# A helical minibinder for bacterial pirin

The binder covers a patch of bacterial pirin with two parts. One is a helix near the target's C-terminus, where hydrophobic side chains lie among charged and polar ones. The other is an adjoining surface of strands and a short glycine–proline loop. All structures and effects on binding described here come from computational prediction, not from experiments.

Target sequence: MTMTRRRFLVDSMLATVAVAAGCRSASESRAPAFIATSDRSVLQTLEGMPTSDGAGVRLTRVIGQPALRHLDPFLMLDRFHSDEPGAYLAGFPDHPHRGFETVTVMLEGRMRHRDSQGNSGLILGAGSQWMTAGRGIIHSEMPEQDRGLMSGFQLWLNLPAKEKMCTPYYQDLVPERLSEAKLSAAGSHVRLIAGGVSGLVGPVRERPTQPILFTLRLEDDQPFEVELPPEHTAFAFVHEGEVDLGPEGKPKTVRAGNLALLGSGKRLRLRATNQRSAVLVAAGRPLREPIVQHGPFVMNTREEIRQAIEDYQNGVLDKA

Starting binder, 63 residues: MSERIFYSFLAFMQKVKEKEGEEIYREFMDIYERNDGDAREFFLDLYKNGTPEQKKILKKHYK

The predicted pose of the binder on its target:
């Protein structure tokens, strides 16, 4: 099962947008190589920032910190990881969202979500939830455990202006619904939530930002390669171990706790350097629209934010 | 911005709307907006620079 690798199953994303850089003379300057003709390089690395949120949950904020406020189409990336109940038990009691999507990626632990309309679900380790808040949701996210490791991510993904007031929608993805492939005999594997990777397609389909989102666990040093749409904003967050990212001849070493912001290009290439490693990889189509964010409301204008606050206070945020 | 302080802002503004009326509510929303929608700066601005009446309302409804 691990034999048919990315080499033979490439192009699930079939973005043949390649800018040829073939001519070699002074008169032959070409489109910048960074567009489509090379492996994505690491433009910068950024260490996550310890913080707290919700009713007192300790976490690491990676996107959403002063050094990286937004990364269009991504609005926030938080890592929660602790085996101390005091770090997570407070949870996220009832709170609103409007104008974007939240994605919870659980690595370990149990978290229950509930909303004001009676929906409820359990997010388990190795599972996920994709929530399109759109027009508005009021919900809670509470640990359903009193000890043990709680580990995972919350990612906020923006919506284009025309979709920000859409009908809310949840996808609760139990572990068996995620697409998974073994990458090596040592047990390296990919778990895909959205988009296509090596012939696998994730259960979350047809979002406006065309997201690709997967977790990668590396148990050996075999290279991993994936094609990404060259125009997509992309990042890799290393949460265990250490990887080399980028072109084989010019990789950048990125250690746990750091986000690698990726340059444009056709392909992401990475490999573990000297120990087991784990990486969260995301890519999405940038919206290039104004972002006005006040807490859990992310809209395009201040007037829209004012409307969201009023709708919430009048009890109609989550109503048609 | 910290979500805790934003939720405190929302709770405070709800009490202002209910107890002080729509005109005062709008006045405080204008203060919030001129602080670039930063809830912490909103409370600091009120605390430091508010009129006596505004400071009284802040004390009455904000914990």
């Amino acid at each position: 099962m691990t034999m048919t690798r990315r080499r033979f199953l490439v192009d699930s994303m079939l973005a043949t947008v390649a800018v040829a850089a073939g001519c070699r003379s002074a008169s032959e300057s070409r489109a910048p190589a960074f567009i489509a003709t090379s492996d994505r390089s690491v433009l910068q690395t950024l260490e996550g920032m310890p913080t707290s949120d919700g009713a007192g949950v300790r976490l690491t904020r990676v996107i959403g910190q002063p050094a990286l406020r937004h990364l269009d189409p991504f609005l926030m990336l938080d890592r929660f990881h602790s085996d101390e109940p005091g770090a997570y038990l407070a949870g996220f009691p009832d709170h609103p969202h409007r104008g974007f999507e939240t994605v919870t990626v659980m690595l370990e632990g149990r978290m229950r979500h509930r909303d004001s309309q009676g929906n409820s679900g359990l997010i388990l380790g190795a599972g996920s939830q994709w929530m399109t808040a759109g027009r508005g949701i009021i919900h809670s996210e509470m640990p359903e455990q009193d000890r043990g490791l709680m580990s995972g991510f919350q990612l906020w993904l923006n919506l284009p202006a025309k979709e920000k007031m859409c009908t809310p929608y949840y996808q609760d993805l139990v572990p068996e619904r995620l697409s998974e492939a073994k990458l090596s005999a040592a047990g390296s594997h990919v778990r895909l939530i959205a988009g296509g990777v090596s012939g696998l397609v994730g259960p979350v389909r047809e979002r406006p930002t065309q997201p690709i989102l997967f977790t990668l666990r590396l148990e050996d040093d075999q290279p991993f390669e994936v094609e990404l749409p060259p125009e997509h904003t992309a990042f890799a967050f290393v949460h265990e171990g250490e990887v080399d990212l980028g072109p084989e001849g010019k990789p950048k070493t990125v250690r746990a706790g750091n986000l690698a912001l990726l340059g444009s290009g056709k392909r992401l290439r990475l490999r573990a350097t000297n120990q087991r490693s784990a990486v969260l990889v995301a890519a999405g189509r940038p919206l290039r629209e104004p972002i006005v964010q006040h807490g859990p409301f992310v809209m395009n204008t201040r007037e829209e934010i004012r409307q969201a606050i009023e709708d919430y206070q009048n009890g109609v945020l989550d109503k048609a | 911005m910290s979500e805790r302080i934003f939720y405190s802002f929302l709770a405070f503004m709800q009490k202002v709307k209910e107890k002080e009326g729509e005109e005062i509510y709008r006045e405080f929303m204008d203060i919030y907006e001129r602080n670039d929608g930063d809830a912490r700066e909103f409370f600091l601005d009120l605390y430091k620079n508010g009129t006596p009446e505004q400071k009284k309302i802040l004390k009455k409804h904000y914990k």

The binder engages this patch with its first two helices. Helix 1 runs from target Asp53, across the His294–Phe297 segment, to Gln313 and Asn314. Helix 2 lies along the target helix that carries Arg306, Ile309 and Glu310. Each candidate is made from the working design, the best up to that point, and compared with it.

## The face of the target helix

The first candidate changes Arg26 to Gln and Arg34 to Ala, both in binder helix 2. Arg26 forms a salt bridge with target Glu310, while Arg34 has no lasting contact. The pair is predicted to improve binding, and both edits enter the working design. Gln26 hydrogen-bonds to target Arg306, which also gains a contact with binder Met29 and a salt bridge with binder Asp30. Removing a positive charge nearby may help Arg306 settle against the binder, although neither edit is tested alone.

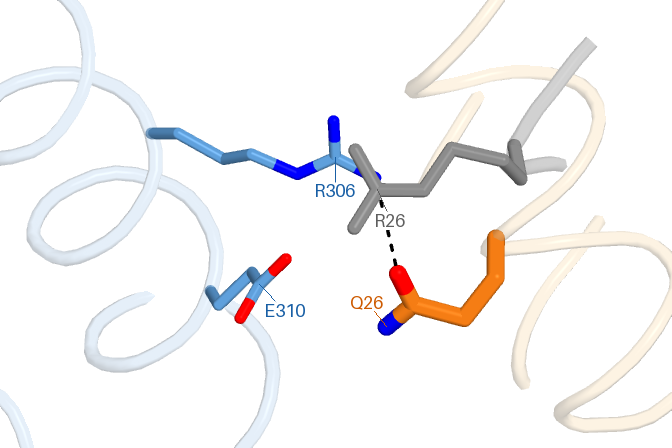
Arg26 to Gln beside target Arg306 and Glu310, with the old side chain in gray, the new one in orange and target residues in blue. The close-ups each come from a single predicted structure, whose polar contacts are dashed; the text follows the consensus of the predictions, so the two can differ.

Phe9 to Tyr adds a hydroxyl to a helix 1 ring that only grazes target Ile309. The modelled interaction gets much weaker. Tyr9 rests more fully against Ile309, and binder Asp36 gains a salt bridge with target Arg302, but binder Tyr25 loses its hydrogen bond to target Gln313 and binder Gln14 trades packing there for a backbone hydrogen bond. The hydroxyl may shift how the helices sit, at a cost the new contacts cannot repay.

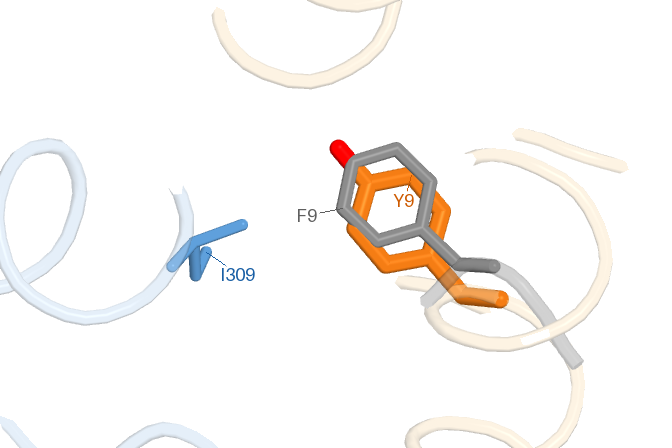
Phe9 to Tyr, with target Ile309.

Met29, in helix 2, lies against target Arg306 and Ile309. With Met29 to Lys, the binder is predicted to bind far worse, and no reliable placement emerges. Lysine is about as long as methionine, but it would put a positive charge beside an arginine and a hydrophobic side chain, which probably suits neither.

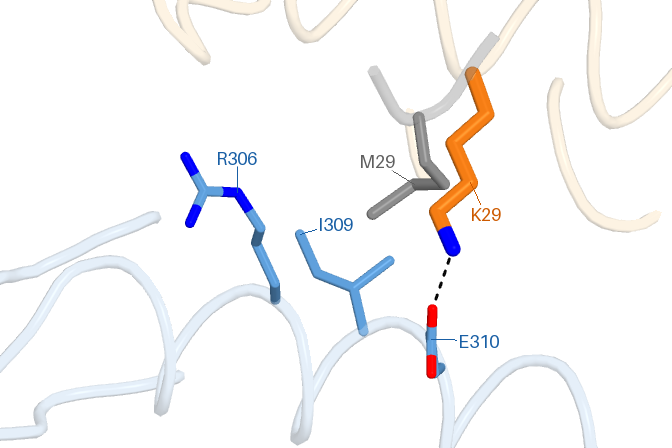
Met29 to Lys, with target Arg306, Ile309 and Glu310.

Lys17 to Arg alters a helix 1 residue that touches target Gln313 and Asn314 and hydrogen-bonds to the latter. This edit is expected to reduce affinity sharply. Arg17 pairs with target Glu310 instead, while binder Tyr25 loses its packing against Glu310 and Gln313, and Met29 loses Ile309. The new salt bridge seems to come with a rearrangement that loosens helix 2.

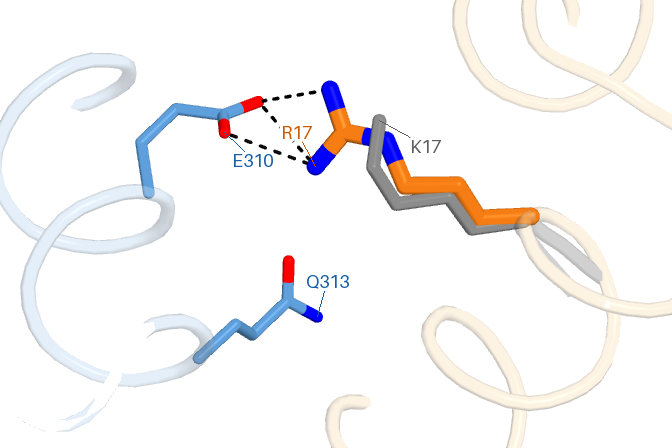
Lys17 to Arg near target Glu310 and Gln313, with the old binder laid onto the new pose.

## The start of helix 1

Glu3 to Met replaces a negative side chain that sits against the like charge of target Asp53. The candidate is predicted to bind better and becomes the working design. Met3 still touches Asp53 and also reaches target Trp156 and Gly295. The likely benefit is twofold: the repulsion disappears, and a flexible nonpolar chain meets an aromatic surface.

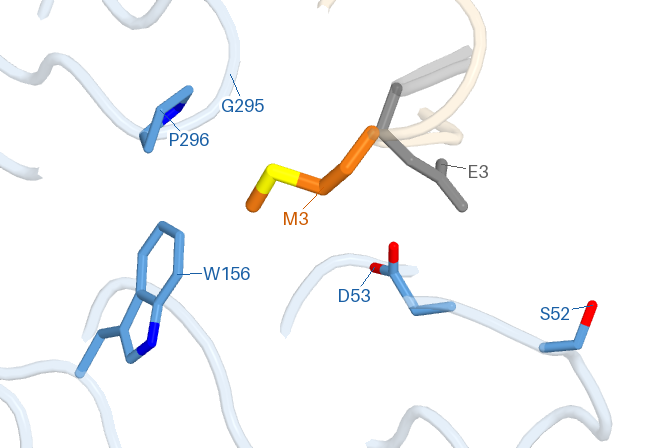
Glu3 to Met, with target Ser52, Asp53, Trp156, Gly295 and Pro296.

## Helices 4 and 2

Lys56 to Glu reverses a charge in binder helix 4, at a position with no stable target contact. Predicted binding is essentially unchanged, so the lysine stays. Glu56 finds no partner either, and is presumably too distant for its charge to matter.

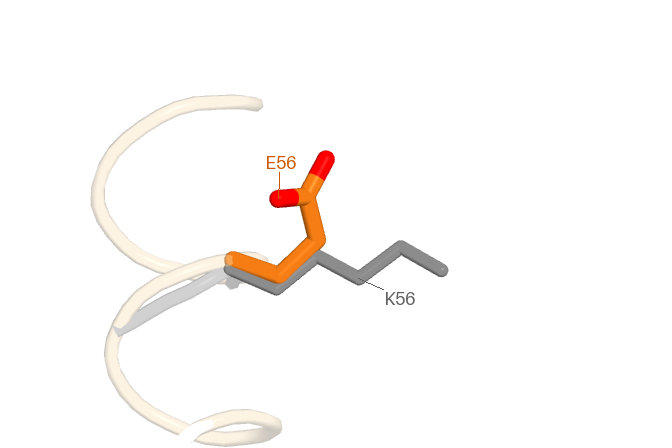
Lys56 to Glu, with no target residue near enough to show.

Glu23 to Asp shortens a helix 2 side chain that also lacks a steady partner on the target. The modelled interaction stays about the same, and the edit is not kept. Asp23 retains the charge and likewise stays clear of pirin.

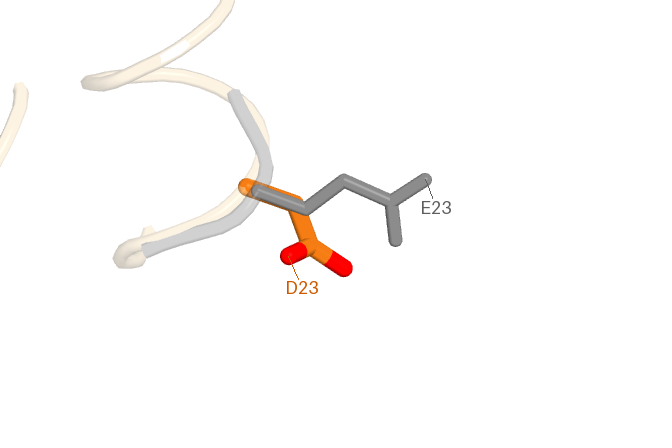
Glu23 to Asp, with no target residue within drawing range.

## Around target Ile309 and Gln313

The next candidate combines Phe6 to Tyr with Gln14 to Lys in helix 1. Phe6 spans target His294, Gly295, Pro296, Phe297 and Ile309. Gln14 rests against target Gln313 and hydrogen-bonds to its backbone. Together the edits are predicted to impair binding. Tyr6 keeps the His294–Phe297 contacts but loses Ile309, as does binder Leu10, and Lys14 only brushes Gln313. Either the disturbed hydrophobic packing or the lost hydrogen bond could be responsible.

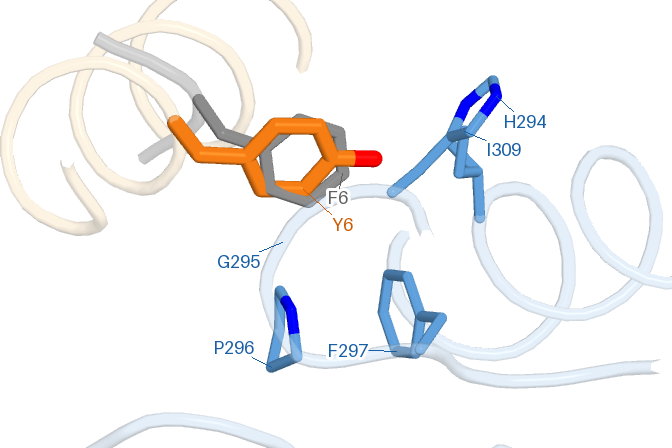
Phe6 to Tyr, with target His294, Gly295, Pro296, Phe297 and Ile309.

Leu10 to Gly removes a helix 1 side chain that nestles against target Ile309 and Tyr312, at a residue that also makes a backbone hydrogen bond with Gln313. The binder is predicted to bind much worse, and its position becomes uncertain. Glycine probably leaves a hole in the middle of the interface, and its flexibility may also destabilize the helix.

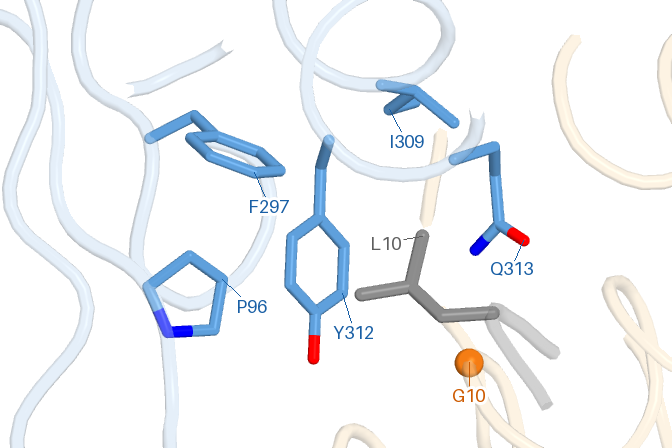
Leu10 to Gly, with target Pro96, Phe297, Ile309, Tyr312 and Gln313.

Tyr25 to Arg and Met29 to Arg come together in helix 2. Tyr25 lies across target Glu310 and Gln313 and hydrogen-bonds to Gln313, while Met29 covers Arg306 and Ile309. A large reduction in affinity is expected, and the prediction offers no dependable arrangement. The edits cannot be separated, but the outcome echoes Lys29 and fits the idea that this stretch prefers uncharged packing.

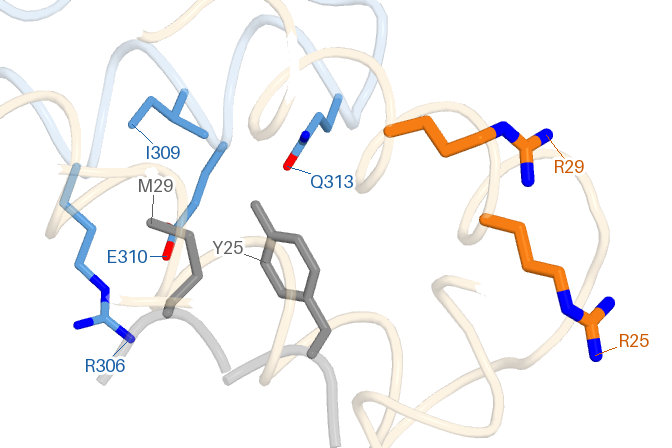
Tyr25 to Arg and Met29 to Arg, with target Arg306, Ile309, Glu310 and Gln313, the variant being laid onto the earlier design's pose.

## Helix 1 from Asp53 to the target helix

Met3 to Lys is paired with Met13 to Leu. Met3 contacts target Asp53, Trp156 and Gly295, whereas Met13 merely skims Gln313. The modelled interaction becomes far weaker. Despite its opposite charge, Lys3 hardly meets Asp53, and Leu13 only grazes Ile309 and Gln313. Binder Tyr7 loses target Pro296, Gln14 loses its hydrogen bond, and Tyr25 loses Glu310. Giving up the methionine's packing may be the cause, though Leu13 could also unsettle the helices.

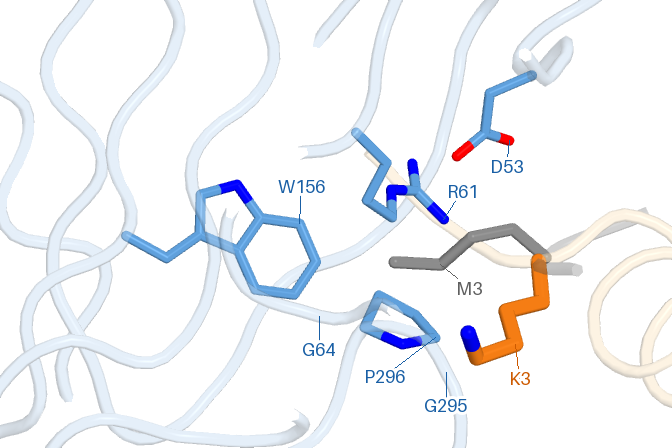
Met3 to Lys, with target residues including Asp53, Arg61, Trp156, Gly295 and Pro296.

Another candidate joins Met3 to Asp with Phe6 to Tyr, altering the residues that cover target Trp156 and the His294–Phe297 segment. It is predicted to impair binding severely. Asp3 makes a backbone hydrogen bond with target Asp53 but leaves Trp156 and Gly295. The binder's first two residues shift their contacts, and Tyr7 loses Pro296. As in the earlier Tyr6 candidate, positions 6 and 10 both lose Ile309, which points to the hydroxyl as the source of that change. Restoring a negative charge near Asp53 may add to the cost.

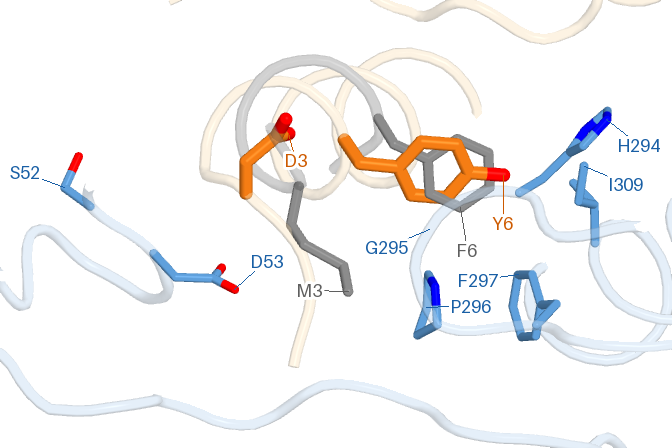
Met3 to Asp and Phe6 to Tyr, with target residues including Asp53, His294, Pro296, Phe297 and Ile309.

## Helix 2 opposite Glu310 and Gln313

Tyr25 to Ile puts a branched aliphatic group in place of the ring that contacts target Glu310 and hydrogen-bonds to Gln313. This single edit is predicted to make the design bind far worse, with no trustworthy placement on the target. Hydrophobicity alone appears insufficient, since isoleucine lacks the tyrosine's reach, flat face and hydroxyl.

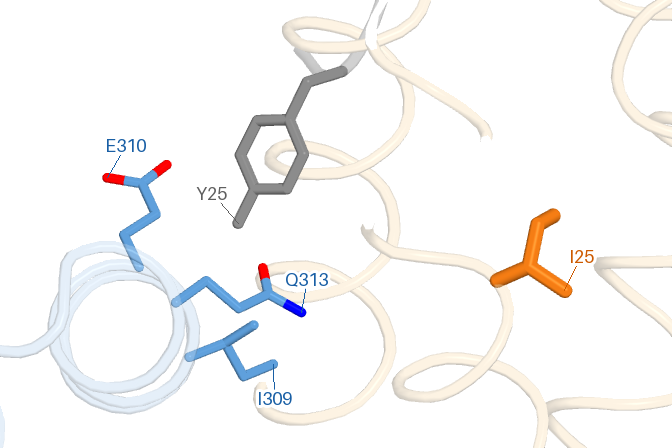
Tyr25 to Ile, with target Ile309, Glu310 and Gln313, the variant being laid onto the earlier design's pose.

Tyr25 to Ser and Met29 to Gln place neutral polar groups at the two positions covering target Arg306, Ile309, Glu310 and Gln313. Affinity is expected to fall steeply. Ser25 makes only a glancing contact with Gln313, and Gln29 does no more with Ile309 and Gln313. Binder Leu10 and Gln14 also lose their hydrogen bonds to Gln313. Avoiding charge is apparently not enough, and packing by helix 2 may help hold helix 1 in place.

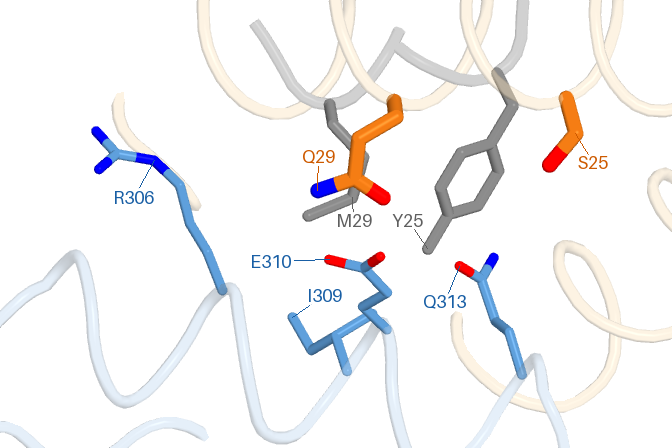
Tyr25 to Ser and Met29 to Gln, with target Arg306, Ile309, Glu310 and Gln313.

## The end of helix 1

Glu18 to Asp shortens a binder side chain with no persistent target contact. The edit is predicted to improve binding and is kept. Asp18 has no steady partner on the target either, so the contacts do not explain the gain.

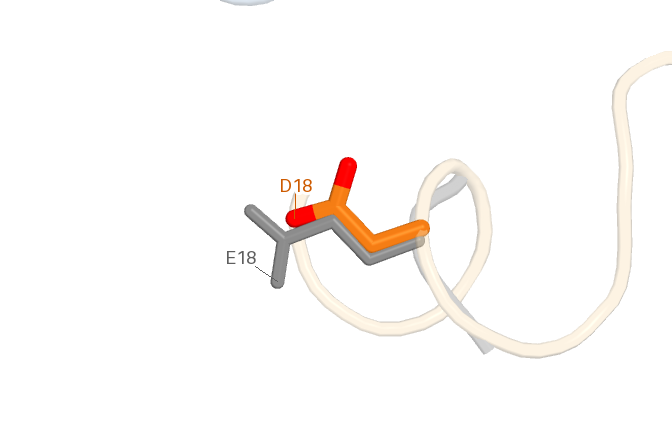
Glu18 to Asp, with no target residue close enough to appear.

## The resulting interface

The best design overall carries Glu3 to Met, Glu18 to Asp, Arg26 to Gln and Arg34 to Ala. It is predicted to bind far better than the starting binder, and its interface is modelled with confidence.

Final binder: MSMRIFYSFLAFMQKVKDKEGEEIYQEFMDIYEANDGDAREFFLDLYKNGTPEQKKILKKHYK

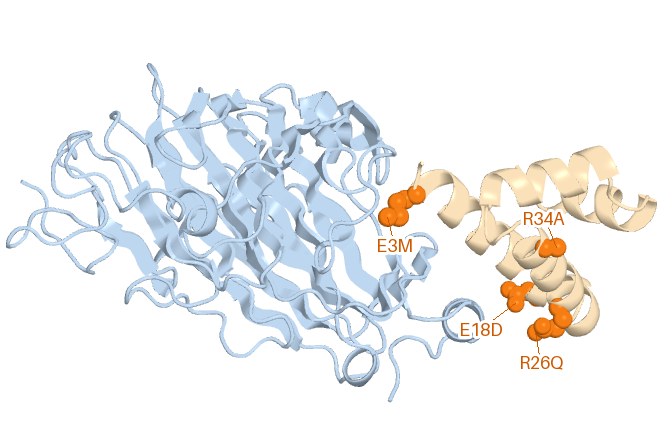
The final complex, with the target in pale blue, the binder in pale orange and side chains that differ from the start as orange spheres.

The predictions favor a hydrophobic center built around target Ile309 from binder Phe6, Leu10 and Met29. Phe6 also covers the His294–Phe297 segment, flanked by binder Tyr7 on Pro296 and Tyr32 on His294, though those two tyrosines are never varied. At position 3, uncharged methionine is the preferred way to meet target Asp53 and Trp156.

Around that center, the predictions favor specific polar contacts. Binder Tyr25 and Gln14 hold target Gln313, and Lys17 reaches Asn314. Target Arg306 is met by neutral Gln26 and the acidic Asp30 and Glu33.

They argue against charge at positions 3 and 29, hydroxyls on the rings at 6 and 9, glycine at 10, arginine at 17 and loss of the tyrosine at 25, although the evidence at 6, and for Lys or Asp at 3, comes from paired edits. On this surface, a new salt bridge is not expected to enhance affinity if it costs packing around Ile309 and Gln313.